The target is a bacterial radical SAM core domain-containing protein: MNTKPIKGTREWAVAEINCSLGCPNDCRYCYARAAALRSGKIAGPGEWKECVVLAQDPALAARRYGGQIMFPSVHDIVEENIDASVKLLKSLLGAGNRVLIVSKPRLACIKSLCAELVEFRDNIQFRFTITARDDAILRFWEPGAPSYRERVASLEYAFAHGFTTSVSVEPMLDFPDVVAMVYQLLPYVSATVWLGKMNKIDERIRTDSARTEEEIARIKKGQADKNICALYHQLKELAQIRWKESIKSVVGLPLVQEPGLDI

The starting binder is a nanobody, numbered sequentially along its chain: QVQLQESGGGLVQPGGSLRLSCAASGSISSFDGLGWYRQAPGKQRELVAAITSSGATNYADSVKGRFTISRDNAKNTVYLQMNSLKPEDTAVYYCTAIFASLPKMYWGQGTQVTVSS

Computed backbone of the complex, before any changes:
Amino acid sequence: MNTKPIKGTREWAVAEINCSLGCPNDCRYCYARAAALRSGKIAGPGEWKECVVLAQDPALAARRYGGQIMFPSVHDIVEENIDASVKLLKSLLGAGNRVLIVSKPRLACIKSLCAELVEFRDNIQFRFTITARDDAILRFWEPGAPSYRERVASLEYAFAHGFTTSVSVEPMLDFPDVVAMVYQLLPYVSATVWLGKMNKIDERIRTDSARTEEEIARIKKGQADKNICALYHQLKELAQIRWKESIKSVVGLPLVQEPGLDI
Amino acid sequence: QVQLQESGGGLVQPGGSLRLSCAASGSISSFDGLGWYRQAPGKQRELVAAITSSGATNYADSVKGRFTISRDNAKNTVYLQMNSLKPEDTAVYYCTAIFASLPKMYWGQGTQVTVSS
């Protein structure tokens, strides 16, 4: 029996499914990139940007899980992997799974998913990662990822086509603007908005410039415990808001003990 | 500055209907979304229905098929038609507005809806 608190992707899902190695978004805070560098799966940071579609295990693609599954968890859905993503998702959904689809959304990819997966709509929840409204902040932290406008357009598209929509604000890249951004997104959210801190900053972020040092200091200041408590009190009355473990532990909320509860 | 005023609440028997109205005043030039939230005592504010500037709608699962949000742009008014009301729908209902150009969510004062025999 696992007695440790559930955190990370297991707050959302009982299993994680992926179809590629690497991610063109090349986010500075990406835990999957950091893990790939440590394990030697990639020789240097330039390799991470190359999205390599992996052969799928047919047994994994046909498996039915005992709860919500997450696709993907270590990459985003991008043009390089959209065809593989659609194929894998059709197999998982056809086996009767409920799938949480997580990505920093690219509009063309989301349009393709909505068109190809319409028959499975009742078993799909989209969770789009939208971490700031300021594109200069996004370009620094998420250099290959879509603009704020494109992420919002993707959210609006999925919502307008009858899919369950949710948002992940993890990490919060522009802390003073988070509440205003959440309010702007709520009309297009049929499920939840998740908020979370940038985790393991000293472990995951290469300090490669004075600009990076300034940004790290800004992030740390913004997500200090006092500010997290204030954020919690501002939003706690809205039933749509969910808190990642990094915030639950600061504000004293009960931590989840079983994976995949999405709470 | 935008002000929102709800009307149309009241006491109704289970199975009955009400129509809520929300008149907007002030400097409205555009909005991303208009909507209705509700709050029962001791509960969080939950989304009931929203309508976007493009006309797309969002409904809480608990009200789908029973409630309809609509708007009349000429009158600066949003409506919530509530049919087949249940005791669980008892709450204060708040009109809301969200604008891309403004950094806040606007709330009305609320109107009480009570569903009781």

All structures and binding effects described here are computed predictions, not measurements.

Applied to this binder, N58K is predicted to be detrimental to binding. In CDR2, Asn58 rests against target Phe159 and Ser190 and hydrogen-bonds to the Val189 backbone. Lysine keeps these contacts and adds a bond to the target's Leu186 backbone, so the contacts do not explain the loss. Confining a long, charged side chain may cost more than the bond returns.

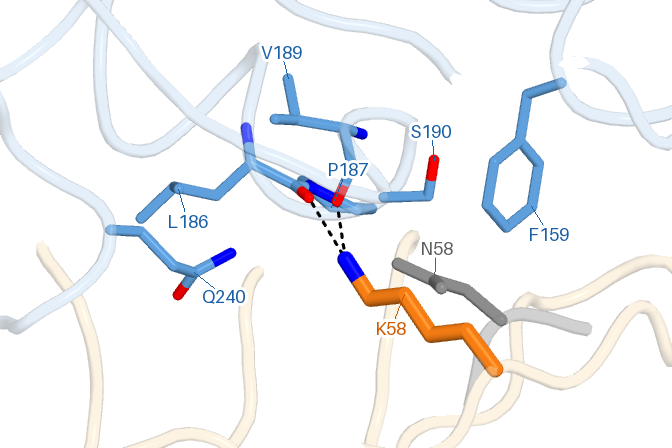
N58K, with the old side chain gray, the new one orange, and target residues including Phe159, Leu186, Val189 and Ser190 blue. The close-ups each come from a single predicted structure, whose polar contacts are dashed; the text counts only contacts that most of the models share.

The T57D design is predicted to be about as good a binder as the starting one. Threonine and aspartate at this CDR2 position both only graze target Phe159, which may leave the new charge little to act on. Thr57 stays.

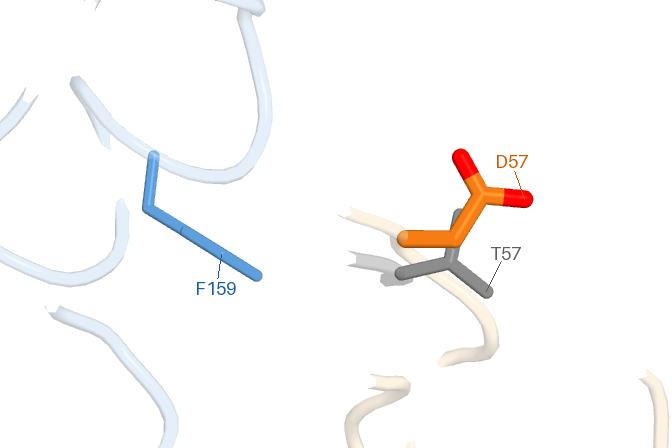
T57D beside target Phe159.

The G33K design's modelled binding falls far short of the starting design's. Gly33 in CDR1 lies just within reach of target Pro187. The lysine variant yields no reliable pose, so a lack of room for its side chain is only a guess.

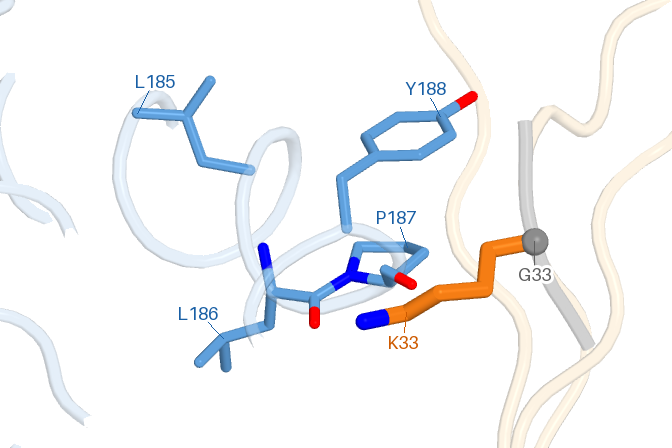
G33K laid onto the earlier design's pose, near target Leu185, Leu186, Pro187 and Tyr188.

When P103G is applied, binding is expected to strengthen. Pro103 in CDR3 brushes target Ala180, while glycine lightly touches both Ala180 and Tyr183. The binder's framework Gln39 also gains a hydrogen bond to target Glu237. Removing proline's backbone constraint may let the loop settle more comfortably. This becomes the best design so far.

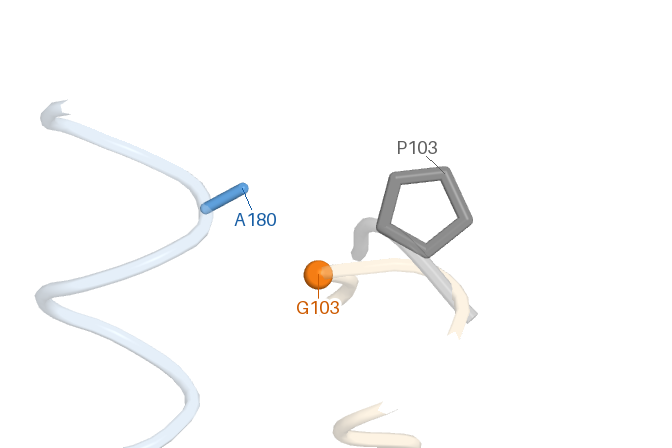
P103G beside target Ala180.

Benchmarked against the best design so far, A56S ranks about equally for predicted binding. Either small side chain at this CDR2 position lies against target Phe159, and the hydroxyl picks up no hydrogen bond to the target. Ala56 is retained.

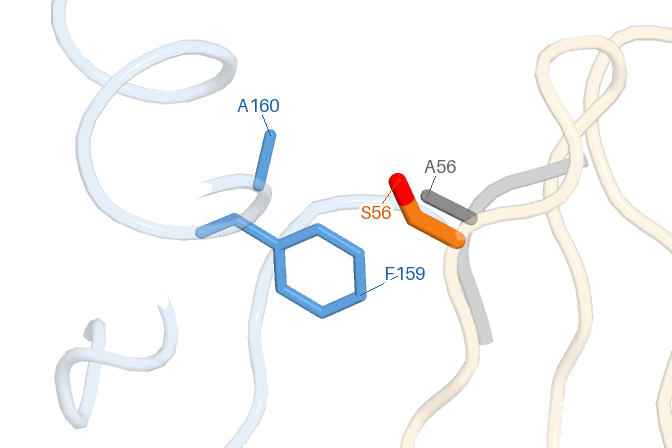
A56S with target Phe159 and Ala160.

With the best design so far as the baseline, G33Q/N58R sharply lowers predicted affinity. Gln33 meets target Pro187 and bonds to its backbone, while Arg58 bonds to the target backbone at Phe163 instead of Val189. The binder shifts, losing framework contacts with target Lys236, Glu237 and Leu238. The new bonds apparently do not compensate, though neither edit can be blamed alone.

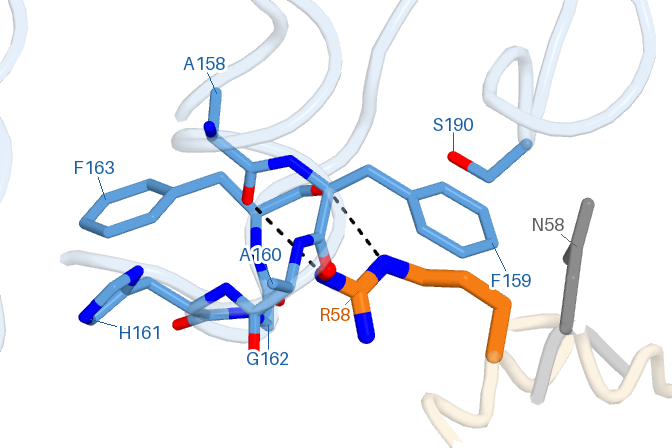
N58R among target Phe159, Gly162, Phe163 and Ser190.

Applied to this binder, G33N/T52G is predicted to be highly detrimental. Asn33 gains closer contact with target Pro187, but removing the Thr52 side chain in CDR2 gives up its packing against target Pro187 and Tyr188. Binder Ala56 also leaves target Phe159. Lost CDR2 packing and added bulk at position 33 are both plausible causes.

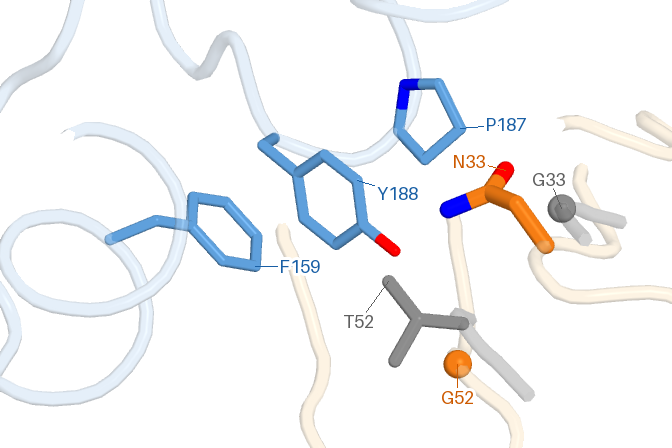
G33N/T52G with target Phe159, Pro187 and Tyr188.

The I98Y design is a worse predicted binder than the best design so far. Ile98 in CDR3 sits against target Pro187, whereas tyrosine reaches to Tyr183 and Gln184, bonding to the latter's backbone. Binder Gln39 and Ala56 lose their contacts with target Glu237 and Phe159, respectively. A compact aliphatic side chain seems to fit better than the ring.

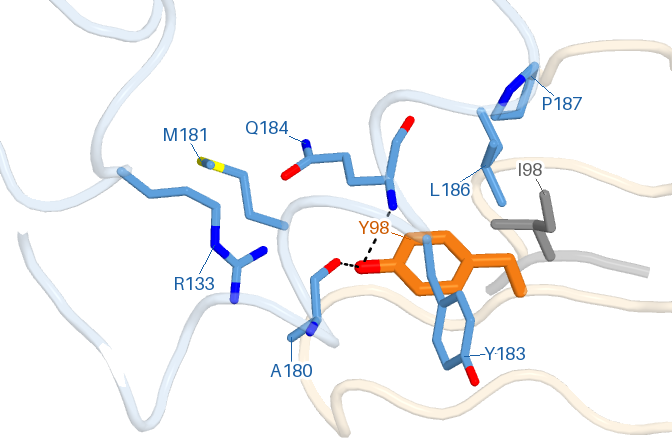
I98Y near target Tyr183, Gln184, Leu186 and Pro187.

The T57R design's computed binding outperforms the best design so far. Arg57 only skims target Phe159, as threonine does, along with Ala160, but the pose changes. Binder Leu47, Ala50 and Ala56 now meet target Ser190, Phe159 and Ala160, respectively, while framework contacts with target Lys236, Glu237 and Leu238 are lost. The gain may come from this reseating, since arginine's own contacts explain little. T57R is carried forward with P103G.

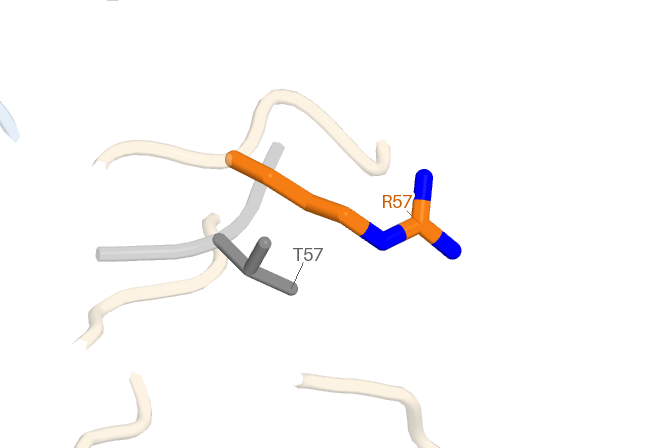
T57R, with no target residue close enough to draw.

Relative to this new baseline, N58R/L102E greatly lowers predicted affinity. Asn58 now bonds to the target backbone at Phe159 and Phe163, and arginine trades those bonds for one to Ser190. The binder moves, giving up the packing just gained by Leu47, Ala50 and Ala56. Neither leucine nor glutamate at CDR3 position 102 holds a target contact, so Arg58 is the likelier cause, though it is not tested alone.

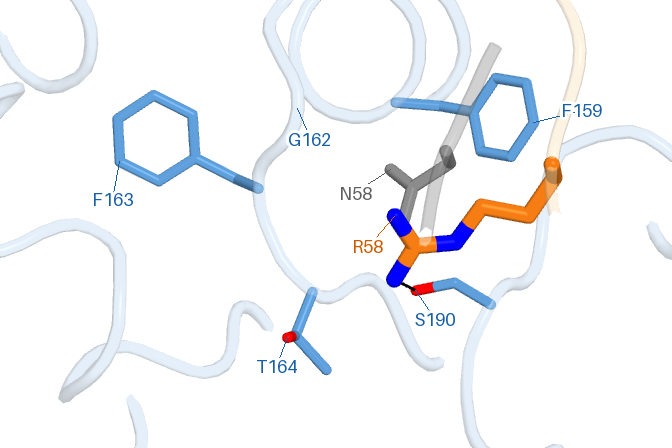
N58R with target Phe159, Gly162, Phe163, Thr164 and Ser190.

Benchmarked against the best design so far, F99D/G103E ranks higher for predicted binding. Where Gly103 only grazes target Tyr183, glutamate lies against both Ala180 and Tyr183, probably through its methylene groups. CDR3 position 99 has no lasting target contact as phenylalanine or aspartate. The added packing is a reasonable explanation, but the two edits are not separated. Both are kept.

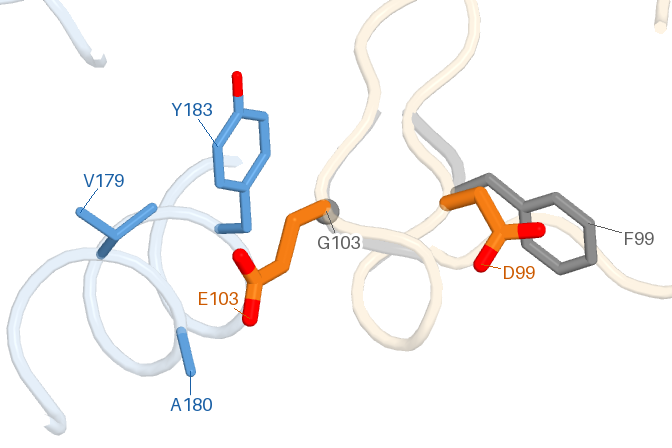
F99D/G103E with target Val179, Ala180 and Tyr183.

When I98Q is applied, binding is expected to weaken greatly. Ile98 covers target Leu186 and Pro187, and glutamine keeps only Pro187. The binder shifts, regaining earlier framework contacts while Leu47 leaves target Ser190 and Ala50 and Thr52 leave target Phe159. A polar amide appears to be a poor match for this hydrophobic patch.

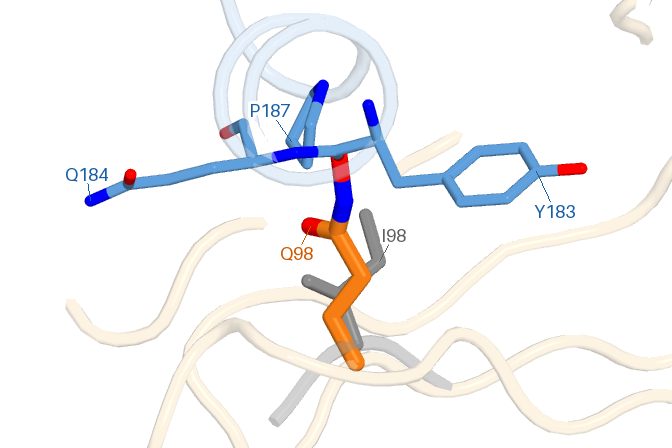
I98Q, with the old binder laid onto the new pose, near target Tyr183, Gln184 and Pro187.

Applied to this binder, A50L/A100E is predicted to be very harmful to binding. Leu50 in CDR2 keeps alanine's contact with target Phe159 and adds Pro187. In CDR3, Glu100 turns a faint touch on target Gln184 into packing and a hydrogen bond. These gains do not explain the result. Crowding at position 50 or partial burial of the Glu100 charge could contribute.

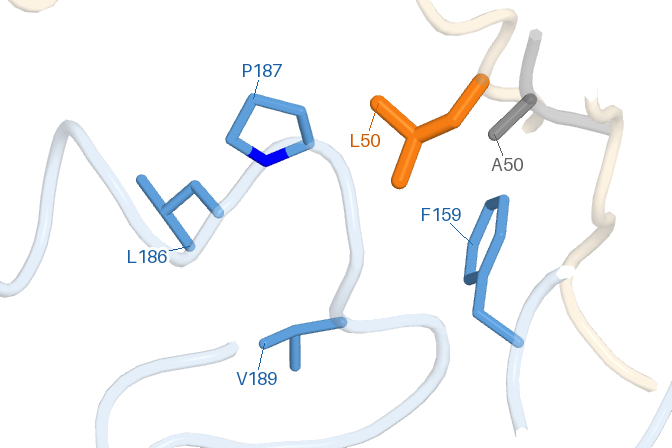
A50L among target Phe159, Leu186, Pro187 and Val189.

The A56Y design is modelled as a much worse binder than the best design so far. Tyrosine contacts the same target residues as alanine, Phe159 and Ala160, but the salt bridge between binder Lys64 and target Asp122 disappears. Given the earlier tolerance of serine, the ring's size is a likelier problem than its hydroxyl.

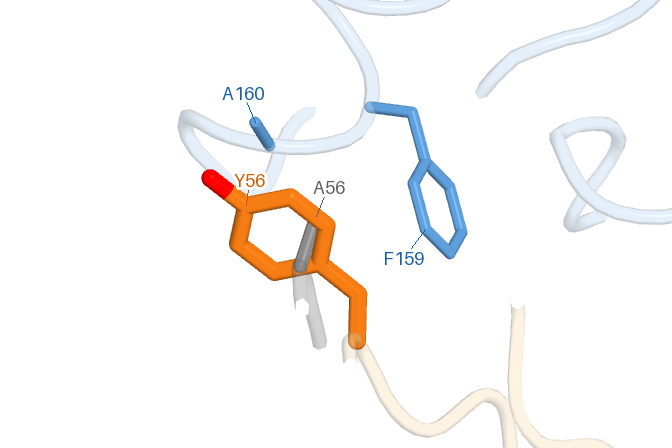
A56Y beside target Phe159 and Ala160.

The R57T design's predicted binding roughly parallels the best design so far. Both side chains make only glancing contact with target Phe159 and Ala160. Arginine's earlier advantage thus seems to depend on context, perhaps because the edited CDR3 now supports the pose without it. Arg57 stays.

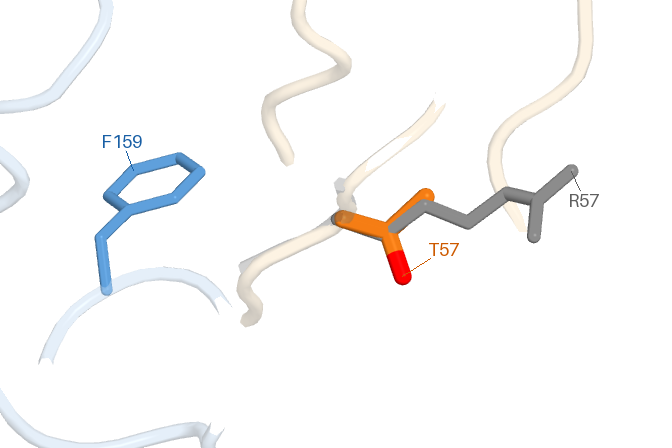
R57T beside target Phe159.

With the best design so far as the baseline, D32W/E103F lowers computed affinity by a wide margin. In CDR1, Asp32 brushes target Pro187, while tryptophan leans on Gln184. Phe103 keeps target Ala180 but loses Tyr183. The pose shifts, breaking Asn58's bond to the target's Phe159 backbone and undoing the packing of binder Leu47 and Ala50. Either ring, or both, may displace the binder.

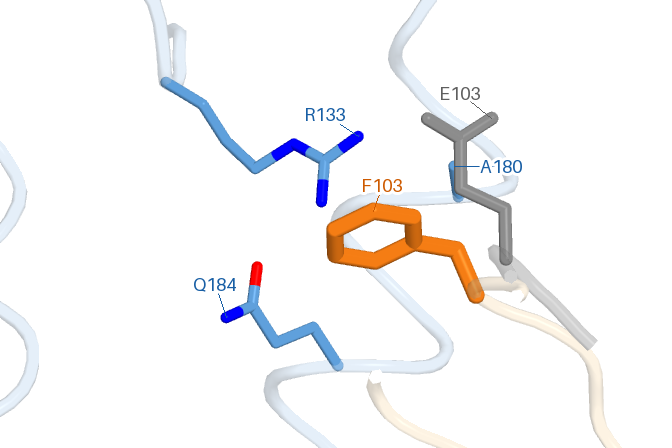
E103F, with the old binder laid onto the new pose, near target Arg133, Ala180 and Gln184.

The best design overall carries T57R/F99D/P103E, has a confidently modelled interface, and is predicted to bind far better than the start: QVQLQESGGGLVQPGGSLRLSCAASGSISSFDGLGWYRQAPGKQRELVAAITSSGARNYADSVKGRFTISRDNAKNTVYLQMNSLKPEDTAVYYCTAIDASLEKMYWGQGTQVTVSS

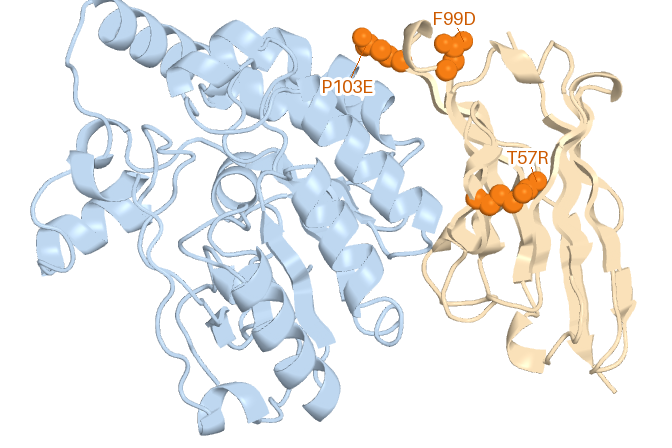
The final complex, with the target pale blue, the binder pale orange, and side chains that differ from the start as orange spheres.

The predictions favor a binder whose CDR2 fits closely around target Phe159. That means small residues at 50 and 56, Thr52 spanning target Phe159 and Tyr188, and the short, neutral Asn58 bonding to the target backbone. In CDR3 they favor aliphatic Ile98 on target Leu186 and Pro187, and replacing Pro103, best of all with glutamate against target Ala180 and Tyr183, accompanied by Asp99. Position 57 accepts arginine or threonine in this setting. Framework Tyr37, Leu47 and Lys64 engage target Gln240, Ser190 and Asp122, respectively, and CDR3 Met105 covers target Leu238.

The predictions disfavor long, positively charged residues at binder position 58, a large ring at 56, and tyrosine or glutamine at 98. Every design that enlarges Gly33 fares much worse, as do the paired edits that add bulk at 50 and 100 or rings at 32 and 103. Preserving the fit around target Phe159 and Pro187 appears to matter more than adding hydrogen bonds.